The target is a peptidoglycan-binding domain-containing protein from Clostridioides difficile.

Target sequence: IIRYKKGYVFEVTGPKSYTLNVSNTVVGYNRVESGNPVHLVQLLCRTLDGSSIDDDSEFGPATYNAVKSLQGRLGLTRDGIVGRSHLASCRRALLEKRLSH

Starting antibody Fv, with heavy and light chains each numbered sequentially: VH: QVQLVQSGGEVKKPGASVKVSCKASGYSFDNNTISWVRQAPGQGLEWMGWISLNSRKTKYAQKVQGRVSMTIDTHTSTANMELRSLRSDDTAVYYCAKRLYYILPGGPYLYKDVWGQGTTVTVSS VL: DVVMTQSPLSLPVTLGQPASISCRSSQSLLDGAGILWLSWFQQRPGQSPRRLIYKGSKLDSGVPDRFSGSGSGTDFTLKISRVEAEDVGVYYCMQDYDKAYTFGGGTKVEIK

Predicted complex (target, then binder):
């Protein structure tokens, strides 16, 4: 489960919980390709776009395609690269969704 | 320096179970997958499965599906693989492996593949 | 299921000479971004496997540049530009396009 906190700070609750500041993080091929930033991106795809990708913290073909799909939903360039503008759109969508189910 | 240190070798009878442990040292247990690979004597590498630290989800190779369980204990930074209903063709060296991602202070991203030393499991009647 | 086929099974080599190992996949390992999801591993006698190459051609950290990888969507090559004594061992290709991590059968490199 993802919660937006403030700025570019996201909180992830699950079997392993963490808090990330991704203000200076770019996820994608030839950028950050593994670890908590990738896991956050995978969860955003699952939460905001209903993706069924594995949330294994490793950026690969399935995650790349899921990011492009989410980018399309958010009206962003479909390049598979998650930077500040992508994350800003994701935080707006999280706030609107009000994840309480 | 990150190392994966595995438990010692074991001799088992057919029908028994074995649990192989894999402990990470040098850095905190990070947030990608641990993979398990085995190698029968004189044979090639055979992937058995992986477990995701963040989701605890697993994927197992079809050949061992139903007989294998992979778990993670974050308190001890240890991954465990249990193989049940052992047969003689389960005799192998069992490896754990992990991809590491470092961000060095002020420095570059570093990607590295790390393997445990291997655990020999012998299944004999 | 993806099938990975290596050739040759055994490769006798001469120190200082080049060596070449081939791998073929039953399905394309090229994704929509142009990434080849193929890795090469080395296993020296009595040691754990070690990744040499990932994403078809990228060297893993600490791997000497006499190793190189190339390929298309289904045909791949590992080259050693000048074989050294420490290069003795078994070499494996591996696909991880679908995260099922399928290894080839291995190629044993021995000094003549």
């Amino acid at each position: 489960i993802i919660r937006y906190k403030k700025g570019y700070v996201f909180e992830v609750t699950g079997p392993k919980s963490y808090t990330l500041n991704v203000s200076n993080t770019v996820v994608g091929y030839n950028r950050v390709e593994s670890g908590n930033p990738v896991h956050l991106v995978q969860l955003l795809c699952r939460t905001l776009d209903g993706s069924s990708i594995d949330d294994d913290s490793e950026f690969g073909p399935a995650t790349y395609n899921a990011v492009k799909s989410l980018q399309g939903r958010l009206g962003l360039t479909r390049d598979g690269i998650v930077g500040r503008s992508h994350l800003a759109s994701c935080r707006r969508a999280l706030l609107e969704k009000r994840l309480s189910h | 320096q990150v190392q994966l240190v595995q438990s010692g070798g074991e001799v088992k009878k057919p029908g028994a179970s074995v649990k192989v442990s894999c402990k990470a040292s040098g850095y905190s247990f990070d947030n990608n997958t641990i993979s398990w690979v085995r190698q029968a004597p004189g044979q090639g590498l055979e992937w058995m499965g992986w477990i995701s630290l963040n989701s605890r989800k697993t994927k197992y190779a079809q050949k061992v599906q139903g007989r294998v369980s992979m778990t993670i204990d974050t308190h001890t930074s240890t991954a465990n693989m249990e193989l049940r209903s052992l047969r003689s063709d389960d005799t192998a060296v069992y490896y754990c492996a992990k991809r590491l991602y470092y961000i060095l202070p002020g420095g570059p991203y570093l990607y590295k593949d790390v393997w445990g030393q291997g655990t020999t499991v012998t299944v004999s009647s | 299921d993806v099938v990975m086929t290596q050739s040759p099974l055994s490769l006798p080599v001469t120190l200082g000479q080049p060596a070449s190992i081939s791998c073929r996949s039953s399905q394309s390992l090229l994704d929509g971004a142009g990434i080849l999801w193929l890795s090469w591993f080395q296993q020296r006698p009595g040691q754990s496997p070690r990744r040499l190459i990932y994403k078809g051609s990228k060297l893993d950290s600490g791997v000497p540049d006499r190793f190189s990888g190339s390929g298309s969507g289904t045909d791949f090559t590992l080259k050693i530009s000048r074989v050294e004594a420490e290069d003795v061992g078994v070499y494996y290709c591996m696909q991880d396009y679908d995260k099922a991590y399928t290894f080839g059968g291995g190629t044993k490199v021995e000094i003549k």

All structures and binding effects here are predictions from computer models of the interface, not measurements.

Q: Heavy Leu53 grazes target Lys16, and heavy Arg56 rests on target Pro15. Does the heavy L53P, R56G mutant gain or lose predicted affinity?

A: It loses predicted affinity, so the starting design remains the running best. Pro53 still grazes the target's lysine, but Gly56 makes no lasting contact. Losing the packing on Pro15 may be the cost, though proline and glycine could each also disturb the CDR-H2 backbone.

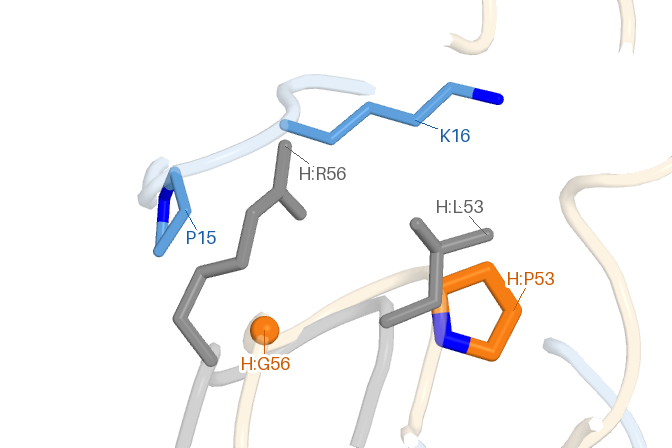
Heavy L53P and R56G near target Pro15 and Lys16, with old side chains gray, new ones orange and target residues blue. These views use one predicted model apiece and draw its polar contacts as dashes; the text counts only contacts that most of the models share.

Q: Light Tyr97 lies against target Pro61. How does the light Y97N mutant bind compared with the running best?

A: It is predicted to bind far more weakly and is dropped. The model cannot place it on the target with confidence. Aromatic rings stack well on proline, and a small polar amide probably cannot supply that surface.

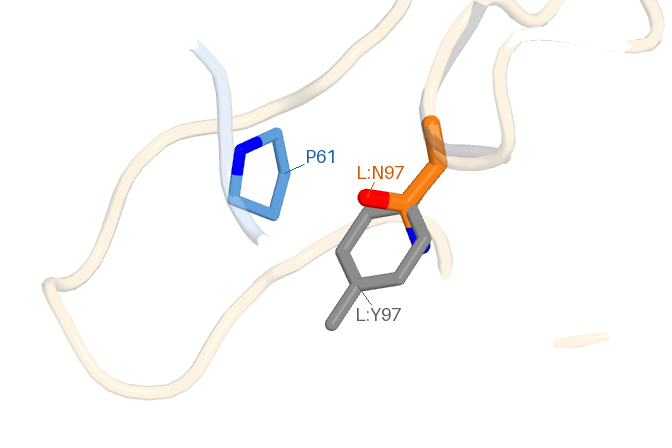
Light Y97N beside target Pro61, overlaid on the earlier design's pose.

Q: Heavy Ser55 skims target Pro15 and Asp55, light Gly32 skims target Tyr64, and light Ala33 sits against target Tyr29 and Tyr64. How does heavy S55P with light G32S and A33F alter the interaction?

A: The predicted interaction is greatly diminished, and the running best stands. No reliable pose emerges. Phenylalanine may be too bulky beside the target's tyrosines, but either of the other replacements could be distorting its loop.

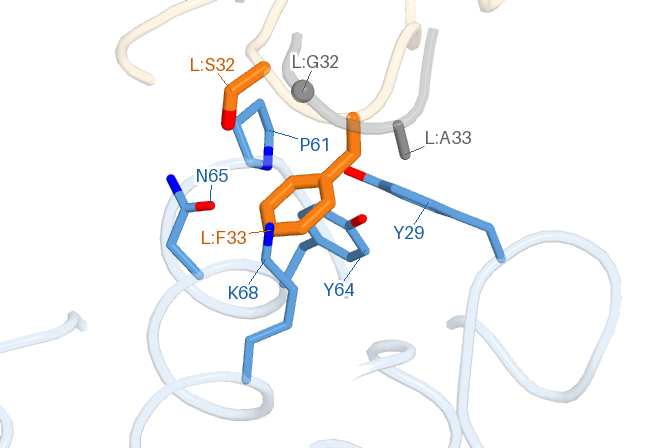
Light A33F and G32S, overlaid on the earlier pose, near target Tyr29, Pro61 and Tyr64.

Q: Heavy Lys57 forms a salt bridge with target Asp55 while lying near the like charge of target Arg46. Should heavy K57R be considered a downgrade?

A: No, it is a predicted upgrade and becomes the running best. Arginine keeps both the bridge and the unfavorable neighbor. Nearby, heavy Thr33 now packs on target Asp56, and heavy Ser52 hydrogen-bonds to the backbone of target Asp55. Since the charge is unchanged, the gain may come from better seating against this acidic loop.

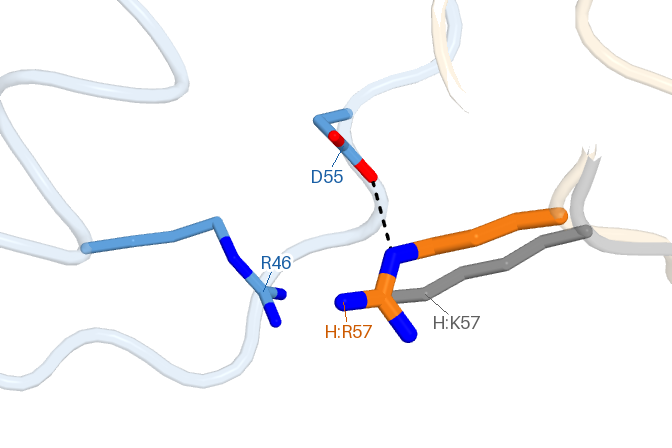
Heavy K57R with target Arg46 and Asp55.

Q: Heavy Asn31 hydrogen-bonds to target Lys16 and Asn36 and, through its backbone, to target Ser57. Heavy Ile103 has no persistent contact. Is heavy N31E with I103R likely to hurt?

A: No, the pair is predicted to help, and both are carried forward. Glu31 lies against target Gly35 and Asn36 and bonds to the latter's backbone, while Arg103 stays unengaged. Heavy Tyr101 gains packing and a backbone bond at target Glu33, though light Lys58 loses its bond to target Asn30. The contacts suggest a useful shift in fit, but neither replacement can be credited alone.

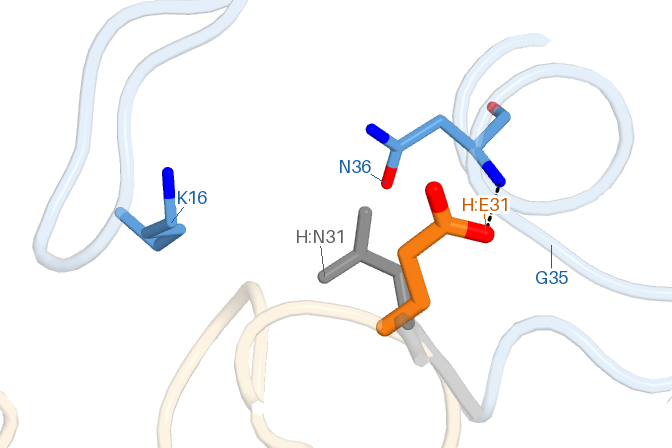
Heavy N31E with target Lys16, Gly35 and Asn36.

Q: Heavy Asn32 hydrogen-bonds to target Ser34, Glu58 and the Ser57 backbone, and heavy Thr33 touches target Asp56. Does heavy N32H with T33K make the antibody bind better?

A: No, predicted binding stays about the same, and neither is kept. His32 only leans on target Ser34, whereas Lys33 forms salt bridges with target Asp56 and Glu58. Lost hydrogen bonds and new charge pairing may roughly cancel.

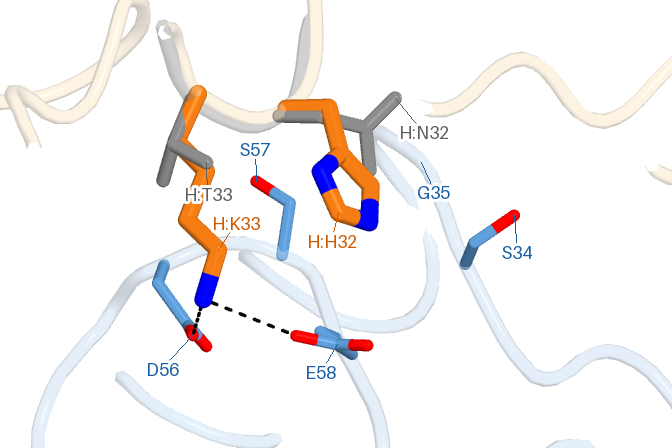
Heavy N32H and T33K with target Ser34, Asp56, Ser57 and Glu58.

Q: Heavy Ser52 bonds to the backbone of target Asp55, and light Tyr97 covers target Pro61. Is affinity gained or lost with heavy S52T and light Y97L?

A: Predicted affinity falls sharply, and the mutant is set aside. Thr52 trades its hydrogen bond for packing on target Asp56, which heavy Trp50 stops touching, although heavy Thr33 gains a bond to that aspartate's backbone. Leu97 still reaches the target's proline. The branched threonine may crowd the site, or leucine may be a poor substitute for a flat ring.

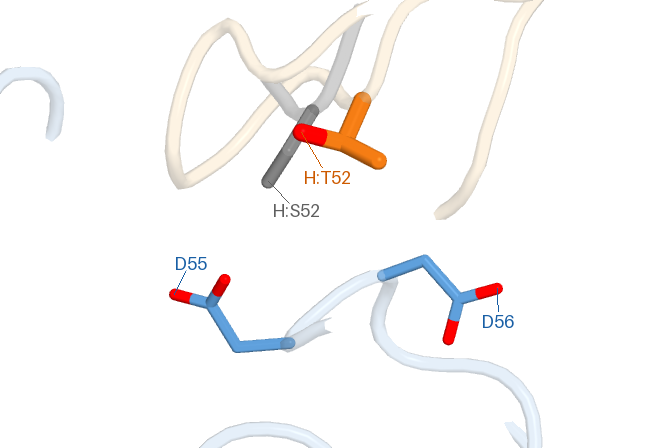
Heavy S52T with target Asp55 and Asp56.

Q: Heavy Asn32 links target Ser34, Ser57 and Glu58 through hydrogen bonds. How does heavy N32H on its own compare with the running best?

A: It binds more weakly in the prediction and is not kept. His32 bonds to target Glu58 and touches Ser34, but the bonds to both serines are gone. Asparagine's compact amide seems to suit this polar spot better. The result also suggests that T33K was offsetting a loss when the two came together.

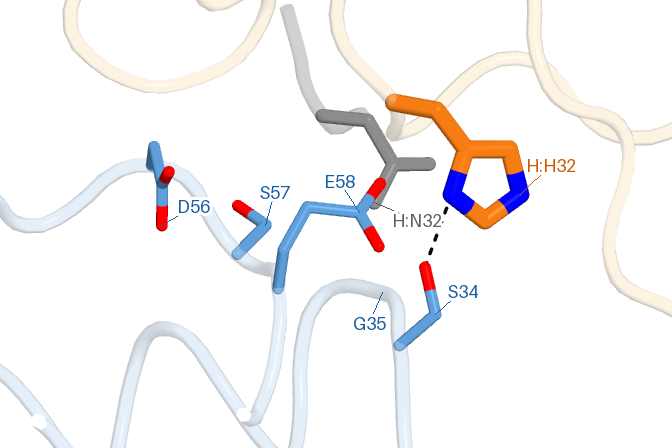
Heavy N32H with target Ser34, Ser57 and Glu58.

Q: Heavy Thr33 rests against target Asp56. What does heavy T33D do to the interaction?

A: It greatly weakens the modelled interaction, leaving the running best unchanged. Asp33 puts a negative charge beside target Asp56 and Glu58, and heavy Glu31 and Tyr101 lose their bonds to the target's backbone. Repulsion is the likely cause, at a position where lysine forms salt bridges.

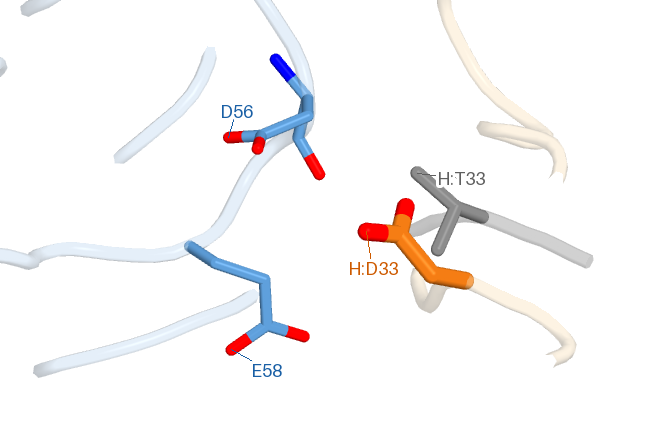
Heavy T33D with target Asp56 and Glu58.

Q: Heavy Asn54 hydrogen-bonds to target Asn36 and Ser57, pairs backbones with Lys16 and packs on His39. Heavy Ser55 and Arg57 both engage target Asp55, by hydrogen bond and salt bridge respectively. Is the heavy N54G, S55Q, R57Q mutant a downgrade?

A: Yes, a large predicted downgrade, and it is discarded. The model finds no dependable pose. Glycine removes a well-connected side chain, which is a plausible cause, but the three replacements cannot be separated.

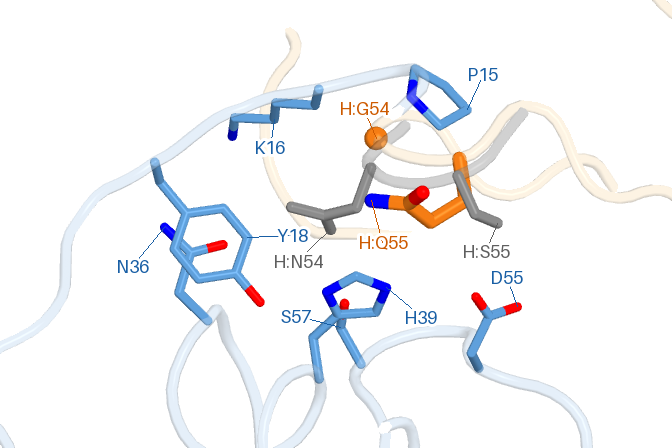
Heavy N54G and S55Q near target Lys16, Asn36, His39, Asp55 and Ser57.

Q: Heavy Thr33 touches target Asp56. Heavy Tyr101 lies along target Val32, Glu33 and Ser34 and bonds to the backbone at Arg31 and Glu33. Light Leu36 has no regular contact. Are heavy T33K and Y101F with light L36N likely to hurt?

A: No, they are expected to help, and this mutant becomes the running best. Lys33 bridges to target Asp56 and Glu58, Phe101 keeps the ring's packing without the hydrogen bonds, and light Asn36 makes no lasting contact. Charge pairing is the likeliest source of the gain, consistent with the other mutants at heavy position 33, though this one does not isolate it.

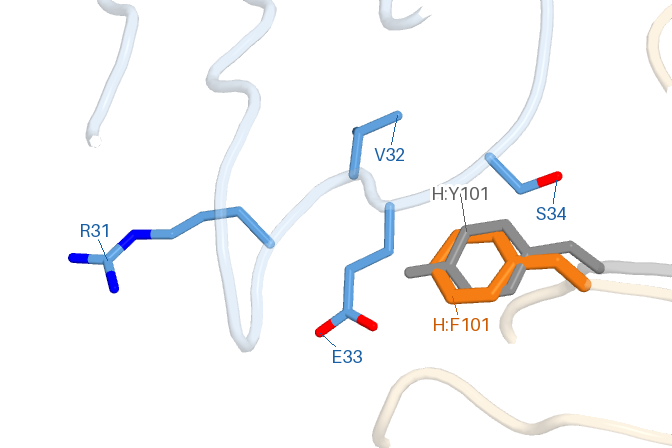
Heavy Y101F with target Arg31, Val32, Glu33 and Ser34.

Q: Heavy Ser52 bonds to the backbone of target Asp55 and touches Asp56, while light Ala33 nestles against target Tyr29 and Tyr64. Does heavy S52R with light A33L improve binding?

A: No, predicted binding is much worse, so the running best holds. The mutant cannot be docked convincingly. Both replacements add bulk where a small residue sits close to the target, so crowding at either site could be responsible.

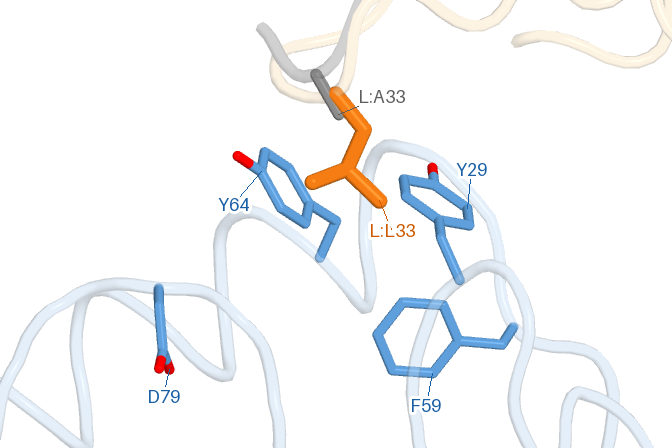
Light A33L, overlaid on the earlier pose, near target Tyr29, Phe59 and Tyr64.

Q: Heavy Glu31 touches target Asn36 and hydrogen-bonds to its backbone. Does heavy E31L gain or lose affinity?

A: It loses affinity in the model, and glutamate stays. Leu31 keeps the packing but cannot make the bond. Heavy Ser52 also loses its bond to target Asp55, and heavy Lys59 its salt bridge with target Asp54. A greasy side chain may suit these polar surroundings poorly, with effects that reach neighboring contacts.

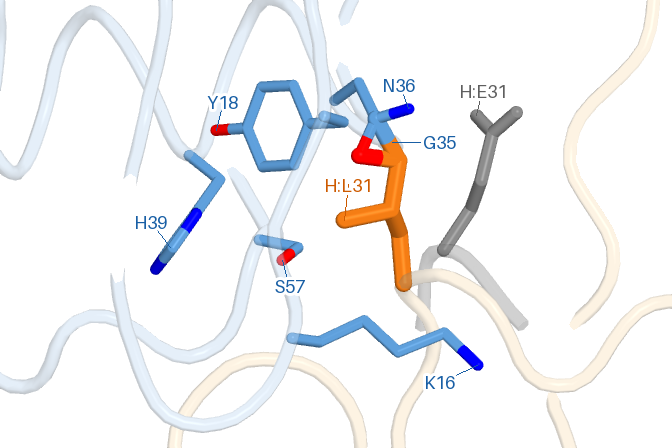
Heavy E31L near target Lys16, Gly35, Asn36 and Ser57.

Q: Heavy Asn54 hydrogen-bonds to target Lys16, Asn36 and Ser57 and rests on His39, while light Gly32 just brushes target Tyr64. How does heavy N54D with light G32I bind relative to the running best?

A: It is computed to bind far more weakly and is dropped. Heavy Asp54 gains a salt bridge to target Lys16 but loses the backbone pairing there and the bond to Asn36. Light Ile32 packs on target Tyr64, while heavy Trp50, Arg56 and Lys59 all lose contacts. Aspartate lacks the amide's hydrogen-bond donor, which may unseat CDR-H2, although isoleucine could also strain the light-chain loop.

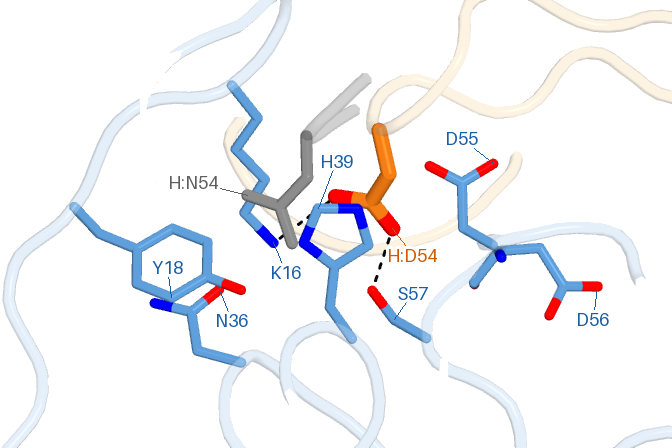
Heavy N54D near target Lys16, Asn36, His39 and Ser57.

Q: Heavy Lys33 forms salt bridges with target Asp56 and Glu58, and heavy Tyr109 lies across target Asn30, Arg31 and Val32. How does heavy K33T with Y109L change the interaction?

A: The predicted interaction is diminished, and both original residues stay. Thr33 merely touches target Asp56, and Leu109 hardly reaches target Arg31. Heavy Lys59 and Phe101 lose contacts too. The missing salt bridges and the missing aromatic surface could each contribute.

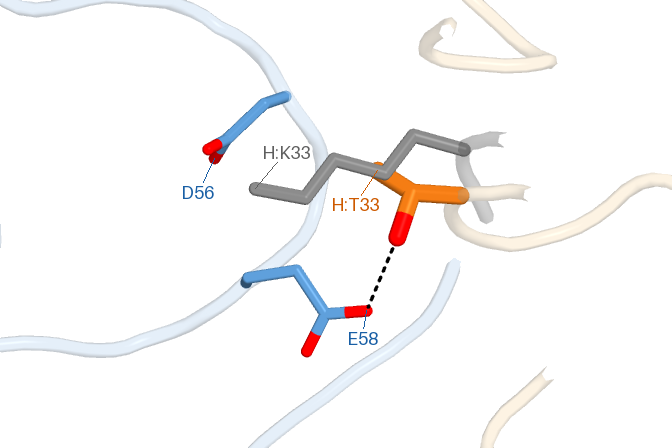
Heavy K33T with target Asp56 and Glu58.

Q: Heavy Ser55 lightly touches target Pro15, His39 and Asp55, and heavy Tyr111 hydrogen-bonds to target Glu33. Would heavy S55T with Y111V count as a downgrade?

A: Yes, it is a predicted downgrade and is not adopted. Thr55 packs on target His39, but Val111 falls out of contact, and heavy Ser52, Arg56 and Phe101 each lose an interaction. Valine has neither tyrosine's reach nor its hydroxyl, and threonine's extra methyl may nudge CDR-H2 out of place.

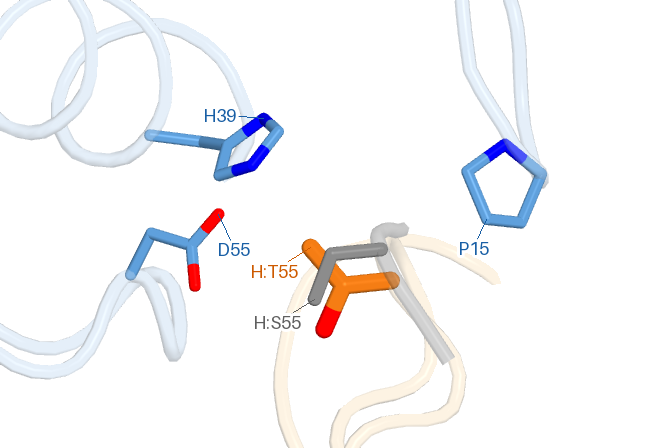
Heavy S55T with target Pro15, His39 and Asp55.

Q: Heavy Ser52 bonds to the backbone of target Asp55 and touches Asp56. Heavy Arg57 bridges to target Asp55 but lies close to target Arg46. Is heavy S52A with R57I likely to hurt?

A: No, it is predicted to help and becomes the running best. Ala52 still packs on target Asp56, and heavy Ser55 takes over the backbone bond. Ile57 lies along target Asp54, Asp55 and Asp56, with no charge to repel Arg46. That packing and relief may outweigh the lost salt bridges of heavy Arg57 and Lys59 and the loss of heavy Glu31's contact with target Asn36. Neither replacement is tested alone.

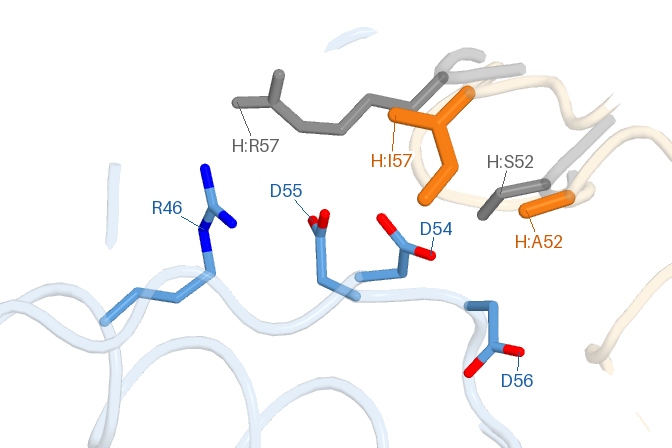
Heavy R57I and S52A with target Arg46, Asp54, Asp55 and Asp56.

This last mutant is the overall best, with a confidently modelled interface and far better predicted binding than the start. It carries heavy N31E, T33K, S52A, K57I (by way of arginine), Y101F and I103R, plus light L36N.

Final sequence: VH: QVQLVQSGGEVKKPGASVKVSCKASGYSFDENKISWVRQAPGQGLEWMGWIALNSRITKYAQKVQGRVSMTIDTHTSTANMELRSLRSDDTAVYYCAKRLFYRLPGGPYLYKDVWGQGTTVTVSS VL: DVVMTQSPLSLPVTLGQPASISCRSSQSLLDGAGINWLSWFQQRPGQSPRRLIYKGSKLDSGVPDRFSGSGSGTDFTLKISRVEAEDVGVYYCMQDYDKAYTFGGGTKVEIK

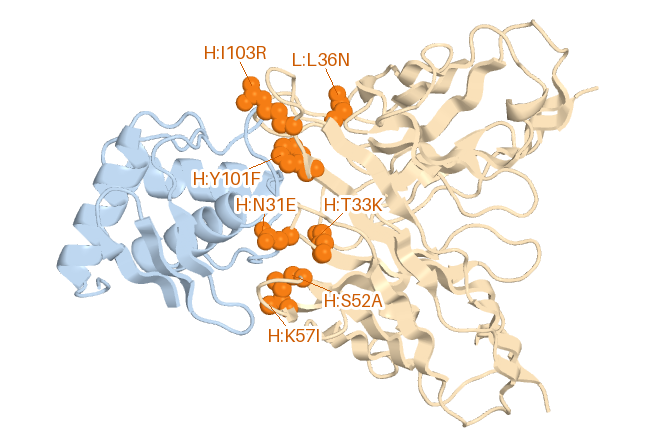
The final complex, with the target pale blue, the antibody pale orange and side chains that differ from the start as orange spheres.

For this target, the predictions favor positive charge facing its Asp56 and Glu58, supplied by heavy Lys33, heavy Arg99 and light Lys99. Target Glu33 likewise pairs with light Lys55. Charge is not needed everywhere along the acidic loop: at heavy position 57, near target Arg46, the best design uses isoleucine, alongside a small residue at heavy 52.

They also favor neutral amides at heavy Asn32, by target Ser34 and Ser57, and at heavy Asn54, among target Lys16, Asn36, His39 and Ser57. Aromatic rings provide much of the packing: heavy Phe101, Tyr109 and Tyr111 along target Arg31 to Ser34, light Trp37 on target Tyr29, Gly60 and Pro61, and light Tyr97 on that same proline.

The clearest things to avoid, each predicted to hurt on its own, are aspartate at heavy 33, histidine at heavy 32, leucine at heavy 31 and asparagine at light 97. Mutants with added bulk at heavy 52 or 55 or at light 32 or 33 also fare poorly, though that evidence comes only from combined replacements.